# Mutating an antibody against a Hibiscus RNI-like protein

The target is an RNI-like superfamily protein from Hibiscus trionum, or possibly one domain of it: MTLSLIAEHLKENMDTLSKIVDCPPEIKIKFVAMSRRKQLLSDDFLISMANSSWSILDLPGSEVTDVGITKVAELCISLRALDMSRCKSITADGVSKLVQQCKALKTIRFGGCSLSEAWTH

The starting binder is an antibody Fv: VH: QVQLQESGGDLVKPGGSLRLSCAASGFTFSVDPMNWVRQAPGKGLEWLSSIISPVDTTNYADSVKGRFTISRDNAKNSLYLQMNSLRAEDTAVYYCARESYDIYDRDLDVYWGQGTLVTVSS VL: QSALTQPPSASGSPGQSVTISCTGTSSNVGYFDYVSWYQQHPGKAPKLMIYEVSKRPSGVPDRFSGSKSGNTASLTVSGLQAEDEADYFCSSYANSDTVVFGGGTKLTVL

A model of the two together, with the target as the first chain:
Amino acid sequence: MTLSLIAEHLKENMDTLSKIVDCPPEIKIKFVAMSRRKQLLSDDFLISMANSSWSILDLPGSEVTDVGITKVAELCISLRALDMSRCKSITADGVSKLVQQCKALKTIRFGGCSLSEAWTH
Amino acid sequence: QVQLQESGGDLVKPGGSLRLSCAASGFTFSVDPMNWVRQAPGKGLEWLSSIISPVDTTNYADSVKGRFTISRDNAKNSLYLQMNSLRAEDTAVYYCARESYDIYDRDLDVYWGQGTLVTVSS
Amino acid sequence: QSALTQPPSASGSPGQSVTISCTGTSSNVGYFDYVSWYQQHPGKAPKLMIYEVSKRPSGVPDRFSGSKSGNTASLTVSGLQAEDEADYFCSSYANSDTVVFGGGTKLTVL
Repeated sequence: MTLSLIAEHLKENMDTLSKIVDCPPEIKIKFVAMSRRKQLLSDDFLISMANSSWSILDLPGSEVTDVGITKVAELCISLRALDMSRCKSITADGVSKLVQQCKALKTIRFGGCSLSEAWTH
Repeated sequence: QVQLQESGGDLVKPGGSLRLSCAASGFTFSVDPMNWVRQAPGKGLEWLSSIISPVDTTNYADSVKGRFTISRDNAKNSLYLQMNSLRAEDTAVYYCARESYDIYDRDLDVYWGQGTLVTVSS
Repeated sequence: QSALTQPPSASGSPGQSVTISCTGTSSNVGYFDYVSWYQQHPGKAPKLMIYEVSKRPSGVPDRFSGSKSGNTASLTVSGLQAEDEADYFCSSYANSDTVVFGGGTKLTVL
């Protein structure tokens, strides 16, 4: 089972995706959390679940990329804390774009390093 | 109160088939990942299969792939394991297990049923 | 043969600490930060004690702790009590979609 299989399945079942996207924000973040734990979290799934009311997002050890996190920065305007430690597919460029876009962000974890304050502008 | 109850364990001959059920109550069944895990008498735990929301992605251990099928019926709050081509090595207590993540406490727990015994013997 | 190696037994006296090891490979325990530990009393279903290497579910006493170094995860039970006498199993992802268990460790409280 590849990490992209959920996204492919959701694309093939557009009626199902529509109903999932309309779920309350707390159900959608639960889907993201459990998909991360089951190693099924993709950029496309994360983006489709993203909600402007999310304030804390935990993605450690996931396969999300710079594409996913920069799109989250655009969609999750209230995000104050983001953990993306041990995300092997995220680069310094993605982090820089995230910090530029997500002005409410106070706390960010990146790589395998300790907690840090939000990046300066 | 979260409760999980397995049923359908029986004595079957090698090559036979059996369908296990797991009835769930006390939670929103369709959201949490569900699992089957077995334990042969006096032995350790073996994960068999998972079904994962929201699109019911299924995964299987190599030992049962192609012979066992996990499914669920959200309207009935029930999880199933269809077991075909049974072997003596499939003799075990079969548990269903629910992975529950509390988004407010950011905390995981796993709830288990009591298990149902499957015996595969000539 | 279990995919993860645990000692078959461990023992300690009340109040002492006991550490149970779970050794895998760089492809499972060494790669994933998804090591879990389960406690099982005789005739009962397992109970989750530790997940994601070192996190405790609510209601699990803080005398249970988990850690990992290289390809080996460890469960430490401090302040050992009689009710801690049980079998303990570790688990890890073996790849992106499968889970493997250790063979179990019988913990005896002397």

The site centers on a helical stretch of the target that presents hydrophobic Phe31 and Met34 alongside basic Lys30, Arg36, Arg37 and Lys38. It continues into a loop bearing Gln39 and Leu40 and a strand bearing Ile56 and Asp58. The antibody's heavy chain (HC) covers the hydrophobic side, while its light chain (LC) meets Arg36, Arg37, Gln39 and Arg86.

Numbering runs sequentially along each chain, and residues without an HC or LC label belong to the target. Each mutant is made from the working design, the best so far, and compared with it. All structures and effects here are a model's predictions, plausible but never measured.

## LC F32M

What happens when methionine replaces LC Phe32 in CDR-L1? The mutation is predicted to be neutral. The phenylalanine rests on Gln39, whereas methionine lies against Gly61, and LC Tyr34 picks up a contact with Gln39. That handover may explain why the ring can be spared. The working design is unchanged.

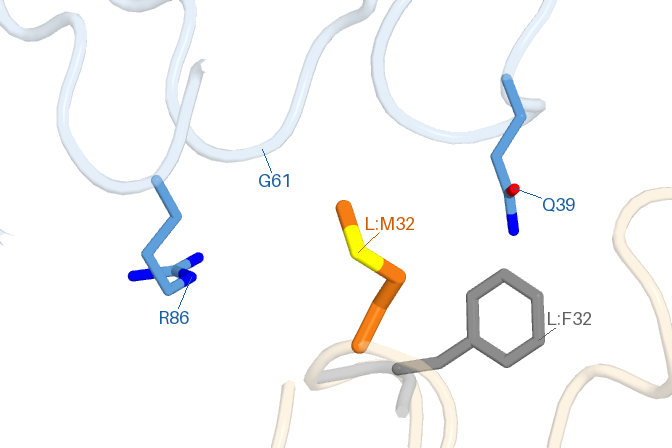
LC F32M near Gln39, Gly61 and Arg86, with the old side chain gray, the new one orange and target residues blue. Dashes in these pictures mark polar contacts in a single prediction; the text counts only contacts that most of the models share.

## LC Y93N

How does asparagine fare in place of LC Tyr93 in CDR-L3? It is predicted to be strongly deleterious. Tyrosine hydrogen bonds to the backbone of Arg37 and packs against Gln39, and the mutant cannot be placed on the target with confidence. Asparagine can form hydrogen bonds too, but probably lacks the reach and flat surface to do both jobs. Tyrosine stays.

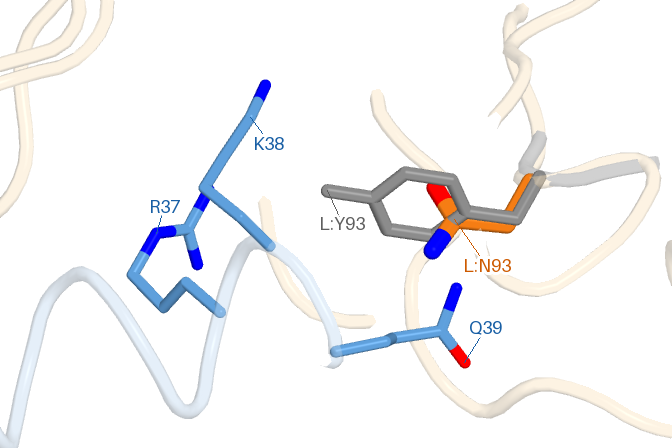
LC Y93N, overlaid on the earlier design's pose, with Arg37, Lys38 and Gln39.

## HC I103V + LC S96R

What follows from valine at HC 103 in CDR-H3 together with arginine at LC 96 in CDR-L3? The pair is predicted to strengthen binding and becomes the working design. Valine keeps isoleucine's packing on Ile29 and Lys30 but gives up Glu26. LC Ser96 only grazes the target, whereas the longer, positive arginine lies along Gln39, hydrogen bonds to its backbone and forms a salt bridge with Glu63. These contacts are a plausible source of the gain, though neither mutation is tested alone.

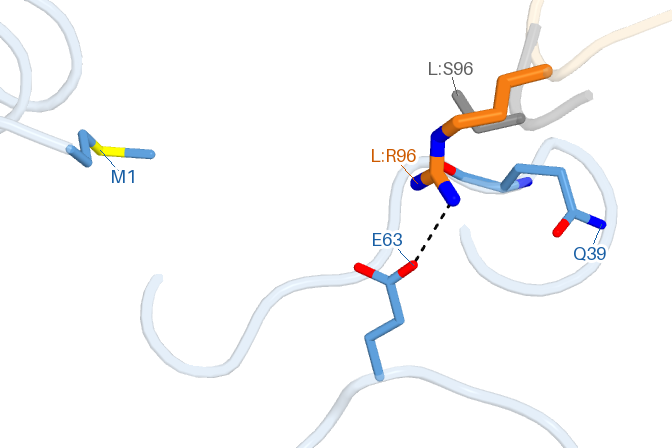
LC S96R with Met1, Gln39 and Glu63.

## HC V31I

What does one more carbon do at HC Val31 in CDR-H1? The change is computed to be unfavorable. Isoleucine adds Ile27 to valine's contacts with Lys30 and Phe31, but the pose shifts. Despite a few new contacts elsewhere, HC Pro33 leaves Lys38, and HC Ile52 leaves both Lys38 and Leu40. The extra bulk seems to cost more than it brings, so valine remains.

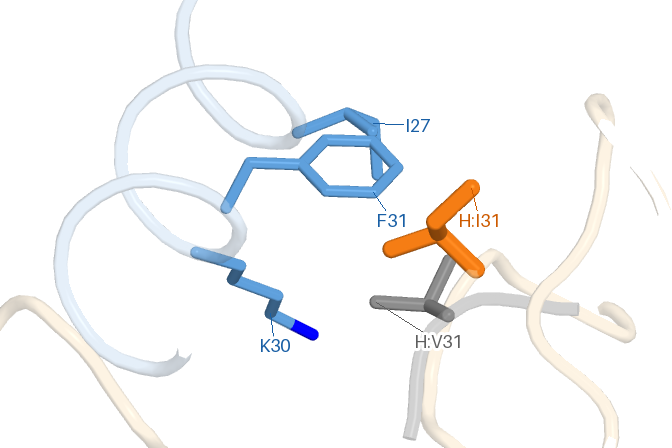
HC V31I with Ile27, Lys30 and Phe31.

## HC Y104L + HC R106Y

How does CDR-H3 respond to leucine at HC 104 and tyrosine at HC 106? This mutant is predicted to weaken binding and is set aside. HC Tyr104 packs on Ile56, which leucine merely brushes. The new HC Tyr106 covers Ile56 and Asp58 but, being uncharged, cannot replace arginine's salt bridge to Asp58. The pose also shifts, shedding HC contacts with Lys38 and Leu40. The lost charge pair may matter, but the two mutations cannot be separated here.

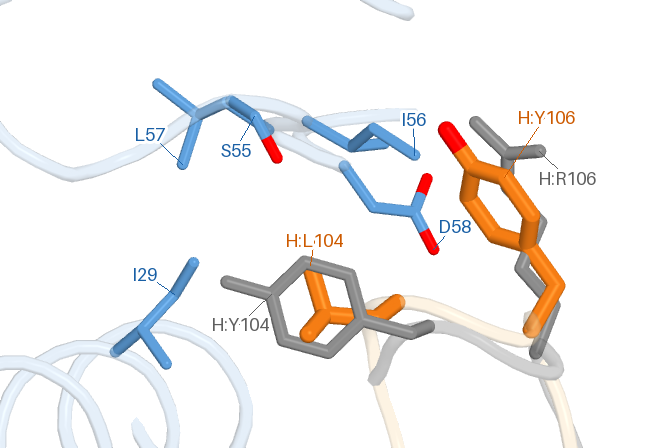
HC Y104L + HC R106Y with Ile29, Ser55, Ile56, Leu57 and Asp58.

## LC D33G + LC Y51N

What comes of glycine at LC 33 in CDR-L1 and asparagine at LC 51 in the framework? Together they are predicted to be deleterious, and neither is kept. Glycine removes the salt bridge from LC Asp33 to Arg86 and may loosen the loop, while asparagine loses tyrosine's faint touch on Arg37. The binder shifts, gaining some packing but again losing HC contacts with Lys38 and Leu40. Either mutation could be responsible.

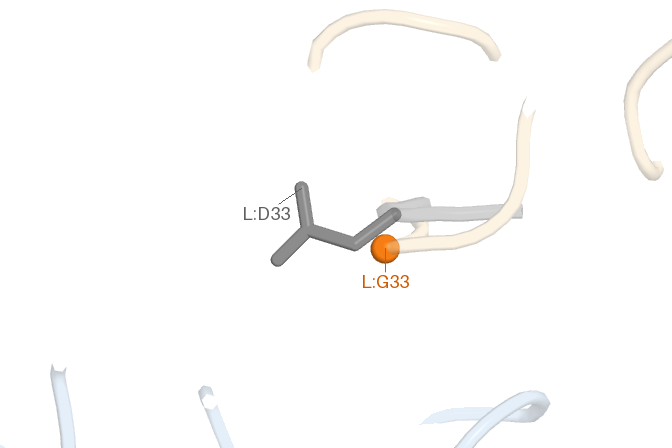
LC D33G, with the old binder overlaid on the new pose and no target residue near enough to draw.

## LC R96F

What if LC Arg96 becomes phenylalanine? The swap is predicted to be neutral, and arginine stays. The ring still packs on Gln39 but forms neither the hydrogen bond to its backbone nor the salt bridge with Glu63. Elsewhere, HC Arg98 no longer sits close to the like-charged Lys30, which may compensate. A large side chain covering Gln39 thus appears to serve even without a charge.

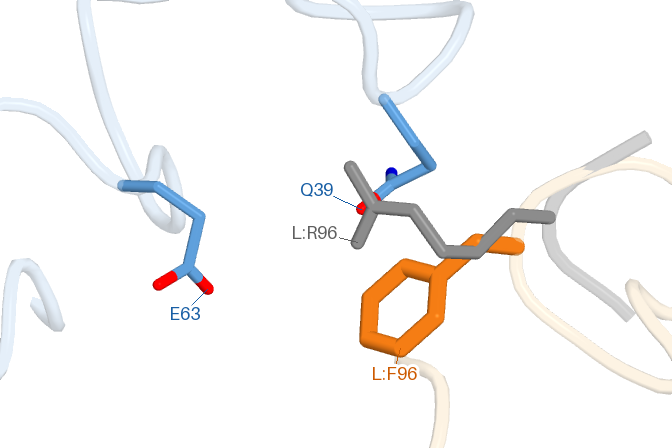
LC R96F with Gln39 and Glu63.

## HC V55Y

What is the effect of tyrosine at HC Val55 in CDR-H2? It is predicted to be beneficial, and this mutant becomes the working design. Valine makes no lasting contact, but tyrosine reaches Asn13, Thr16 and Phe45. Its ring extends the patch where HC Pro54 already meets Phe45, and an aromatic side chain with a polar tip probably suits this partly polar edge.

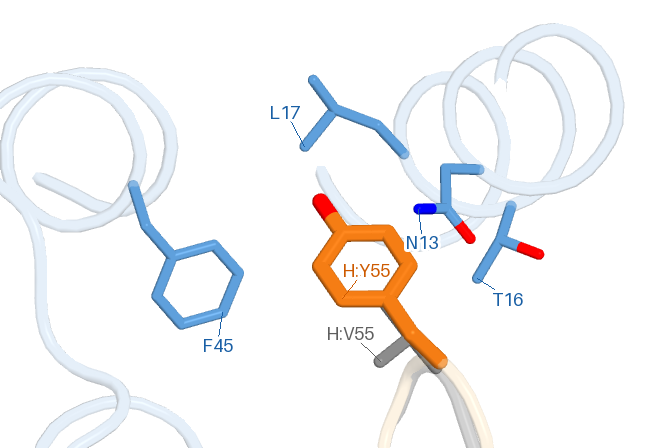
HC V55Y with Asn13, Thr16, Leu17 and Phe45.

## HC I52V + LC Y51S

How do valine at HC 52 in CDR-H2 and serine at LC 51 perform? The combination is computed to be unfavorable and is dropped. HC Ile52 spans Lys38 and Leu40, but the shorter valine reaches only Lys38. Serine gives up the light touch on Arg37, and HC Tyr104 comes off Ile56. Poorer hydrophobic packing is a reasonable explanation, although the serine may share the cost.

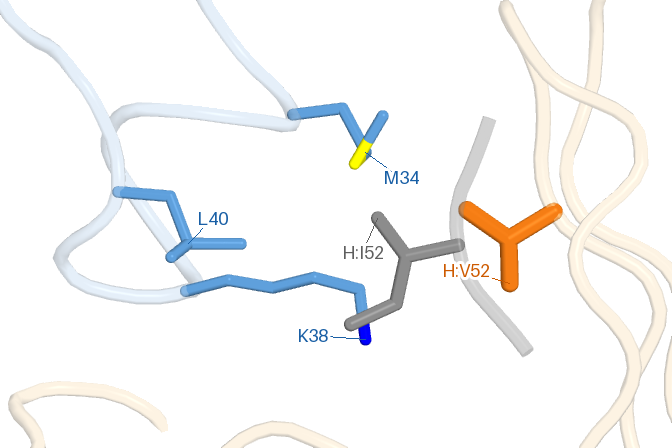
HC I52V with Met34, Lys38 and Leu40.

## LC N95T

What does threonine do in place of LC Asn95 in CDR-L3? It is predicted to weaken binding, so asparagine is retained. Neither residue touches the target consistently, and the contacts do not explain the result. A branched side chain might alter the loop carrying LC Tyr93 and LC Arg96, but that is conjecture.

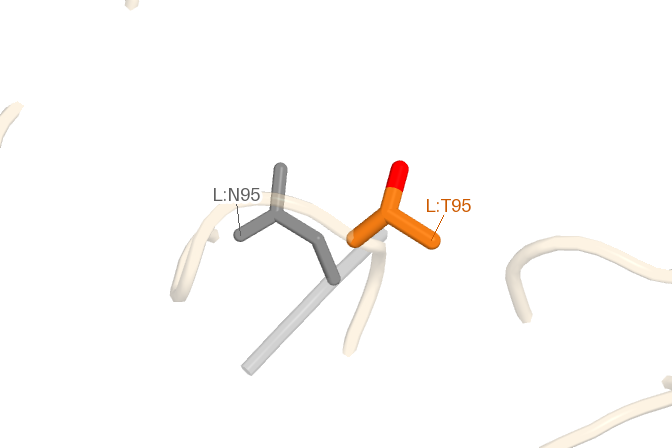
LC N95T, with no target residue near enough to draw.

## HC I52S

What happens with serine at HC Ile52? The mutation is predicted to weaken binding greatly and is not kept. Packing from this position onto Lys38 and Leu40 disappears, and the antibody adopts a different pose in which the serine hydrogen bonds to Asp58. Taken with the valine mutant, this suggests that isoleucine's hydrophobic bulk helps seat the antibody.

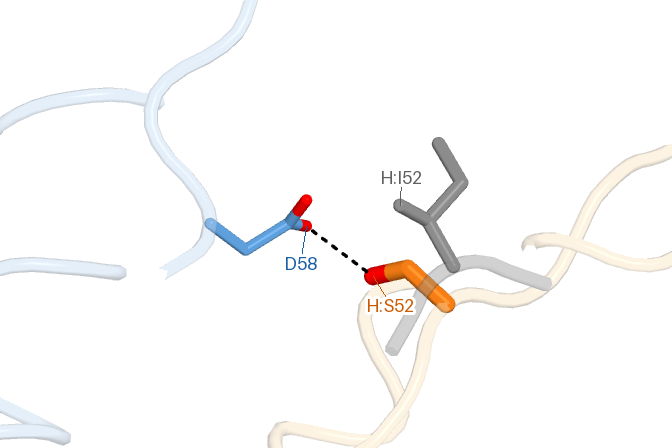
HC I52S with Asp58, the old binder overlaid on the new pose.

## HC Y104D + LC Y51W

Where do aspartate at HC 104 and tryptophan at LC 51 lead? The pair is predicted to be neutral, leaving the working design as it is. Aspartate loses tyrosine's packing on Ile56, while tryptophan skims Arg37 much as tyrosine does. Unless the effects cancel, the ring at HC 104 is dispensable, which points toward R106Y as the costlier half of the earlier CDR-H3 pair.

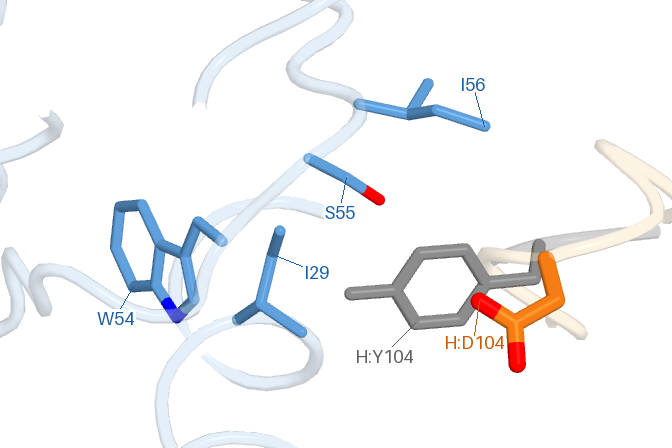
HC Y104D with Ile29, Trp54, Ser55 and Ile56.

## LC Y93E + LC R96H

How does CDR-L3 take glutamate at LC 93 and histidine at LC 96? This mutant is predicted to be deleterious and goes no further. Both new residues only graze Gln39. The hydrogen bonds to the backbones of Arg37 and Gln39 vanish, as does the salt bridge with Glu63. Since phenylalanine is tolerated at LC 96 and asparagine is not at LC 93, losing the tyrosine is the likelier cause, though histidine may contribute.

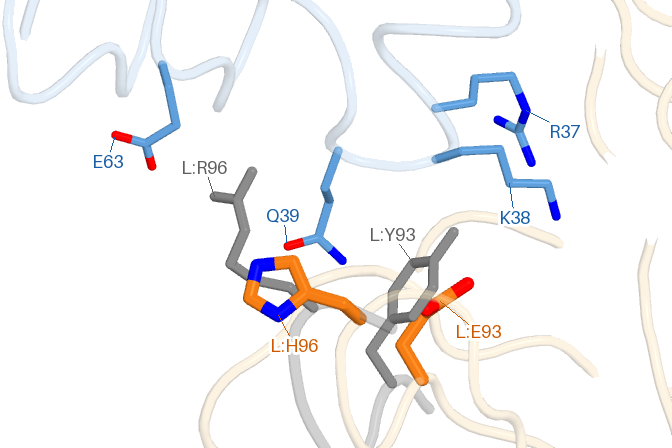
LC Y93E + LC R96H with Arg37, Lys38, Gln39 and Glu63.

## LC Y34I

What changes when LC Tyr34 in CDR-L1 becomes isoleucine? The result is computed to be unfavorable, and tyrosine stays. Isoleucine preserves the packing on Arg37 but cannot hydrogen bond to Arg36. LC Tyr93 also loses its bond to the Arg37 backbone, while gaining contact with Lys38. Part of the ring's value may therefore lie in positioning its neighbor.

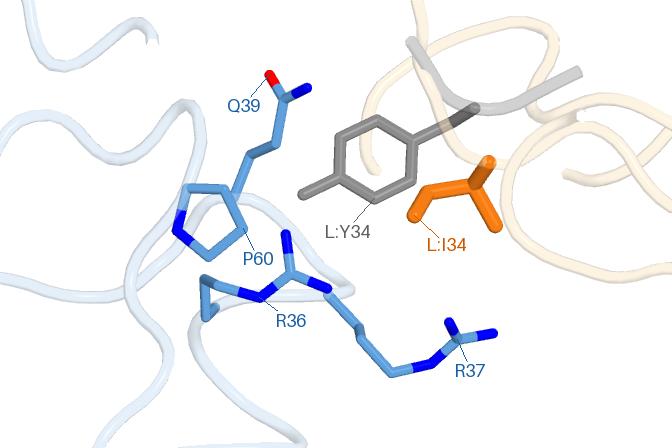
LC Y34I with Arg36, Arg37, Gln39 and Pro60.

## LC E52D

How does aspartate compare with LC Glu52 in CDR-L2? It is predicted to be neutral, so glutamate remains. Glutamate forms salt bridges with both Arg36 and Arg37, whereas the shorter aspartate reaches only Arg37. A negative charge paired with Arg37 appears to be enough.

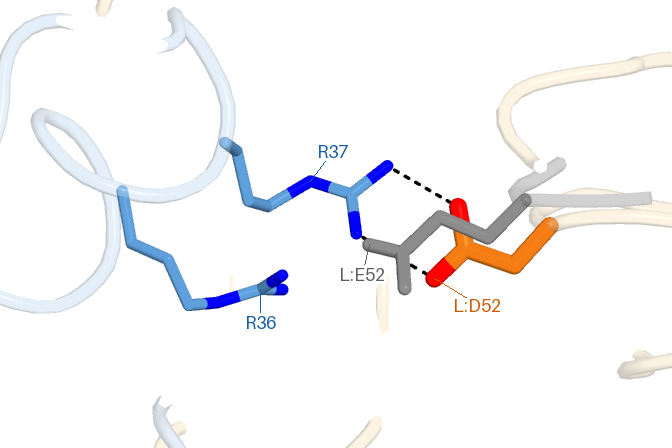
LC E52D with Arg36 and Arg37.

## LC V29D

What does aspartate bring in place of LC Val29 in CDR-L1? It is predicted to strengthen binding and joins the working design. Neither residue makes steady contact with the target, so the effect is presumably indirect. LC Tyr31 now packs on Gln39, the backbone of LC Arg96 hydrogen bonds to Gln39, and HC Val31 reaches Ile27. LC Tyr34 gives up Arg36 and Arg37, so those contacts seem negotiable. The loop may settle differently, or the added negative charge may suit this basic site.

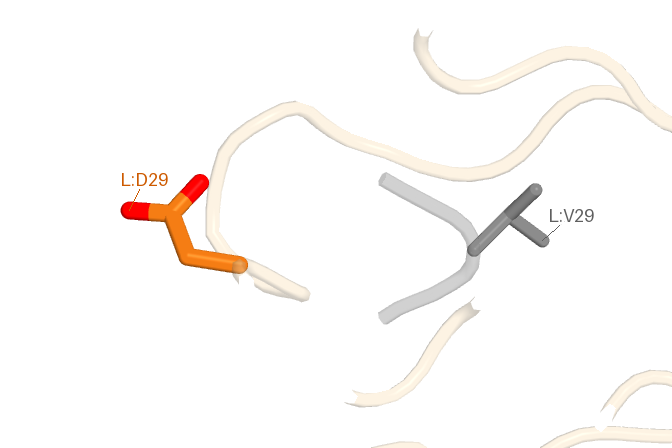
LC V29D, with the old binder overlaid on the new pose and no target residue near enough to draw.

## HC R98Y

What follows when tyrosine replaces HC Arg98 at the base of CDR-H3? The mutation is predicted to be strongly deleterious and is discarded. Although the arginine lies near Lys30 in the starting design, neither it nor tyrosine has a lasting target contact here. Yet HC Pro33 loses Lys38, and HC Ile52 and HC Thr57 lose Leu40, while LC Tyr34 regains Arg37. Arginine at this position often supports antibody loop structure, and may do so here.

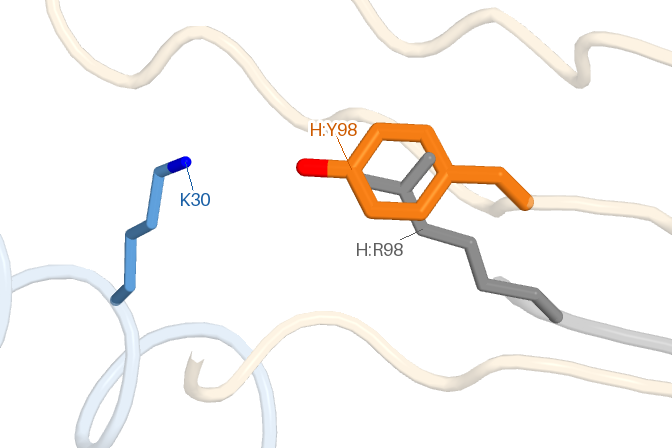
HC R98Y with Lys30.

## The final design

The best design overall carries HC V55Y + HC I103V + LC V29D + LC S96R. It has a confidently modelled interface and is predicted to be far more favorable than the start.

Its sequence is: VH: QVQLQESGGDLVKPGGSLRLSCAASGFTFSVDPMNWVRQAPGKGLEWLSSIISPYDTTNYADSVKGRFTISRDNAKNSLYLQMNSLRAEDTAVYYCARESYDVYDRDLDVYWGQGTLVTVSS VL: QSALTQPPSASGSPGQSVTISCTGTSSNDGYFDYVSWYQQHPGKAPKLMIYEVSKRPSGVPDRFSGSKSGNTASLTVSGLQAEDEADYFCSSYANRDTVVFGGGTKLTVL

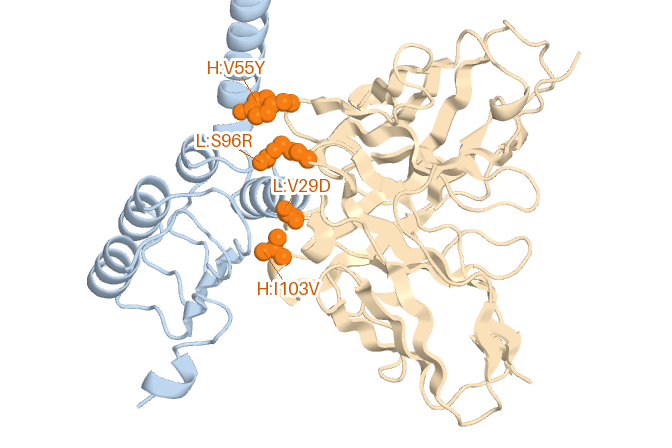
The whole final complex, with the target pale blue, the binder pale orange and side chains that differ from the start as orange spheres.

## What this target wants from a binder

The predictions favor a close hydrophobic fit from the heavy chain: valine at HC 31 against Lys30 and Phe31, isoleucine at HC 52 across Lys38 and Leu40, and tyrosine at HC 55 reaching Phe45. On the light chain, they favor tyrosine at LC 93 for the Arg37 backbone and Gln39, tyrosine at LC 34, and a large side chain such as arginine or phenylalanine at LC 96.

Complementary charges surround this core. LC 52 meets Arg37 with either acidic residue, while LC Asp33 pairs with Arg86 and HC Arg106 with Asp58, though those two are changed only in double mutants. Away from direct contact, the predictions favor LC Asp29, LC Asn95 and HC Arg98.

They argue against enlarging HC 31, shrinking HC 52 or replacing the tyrosines at LC 34 and LC 93. Above all, they caution against disturbing the heavy chain's hold on Lys38 and Leu40, whose loss repeatedly accompanies weaker predicted binding.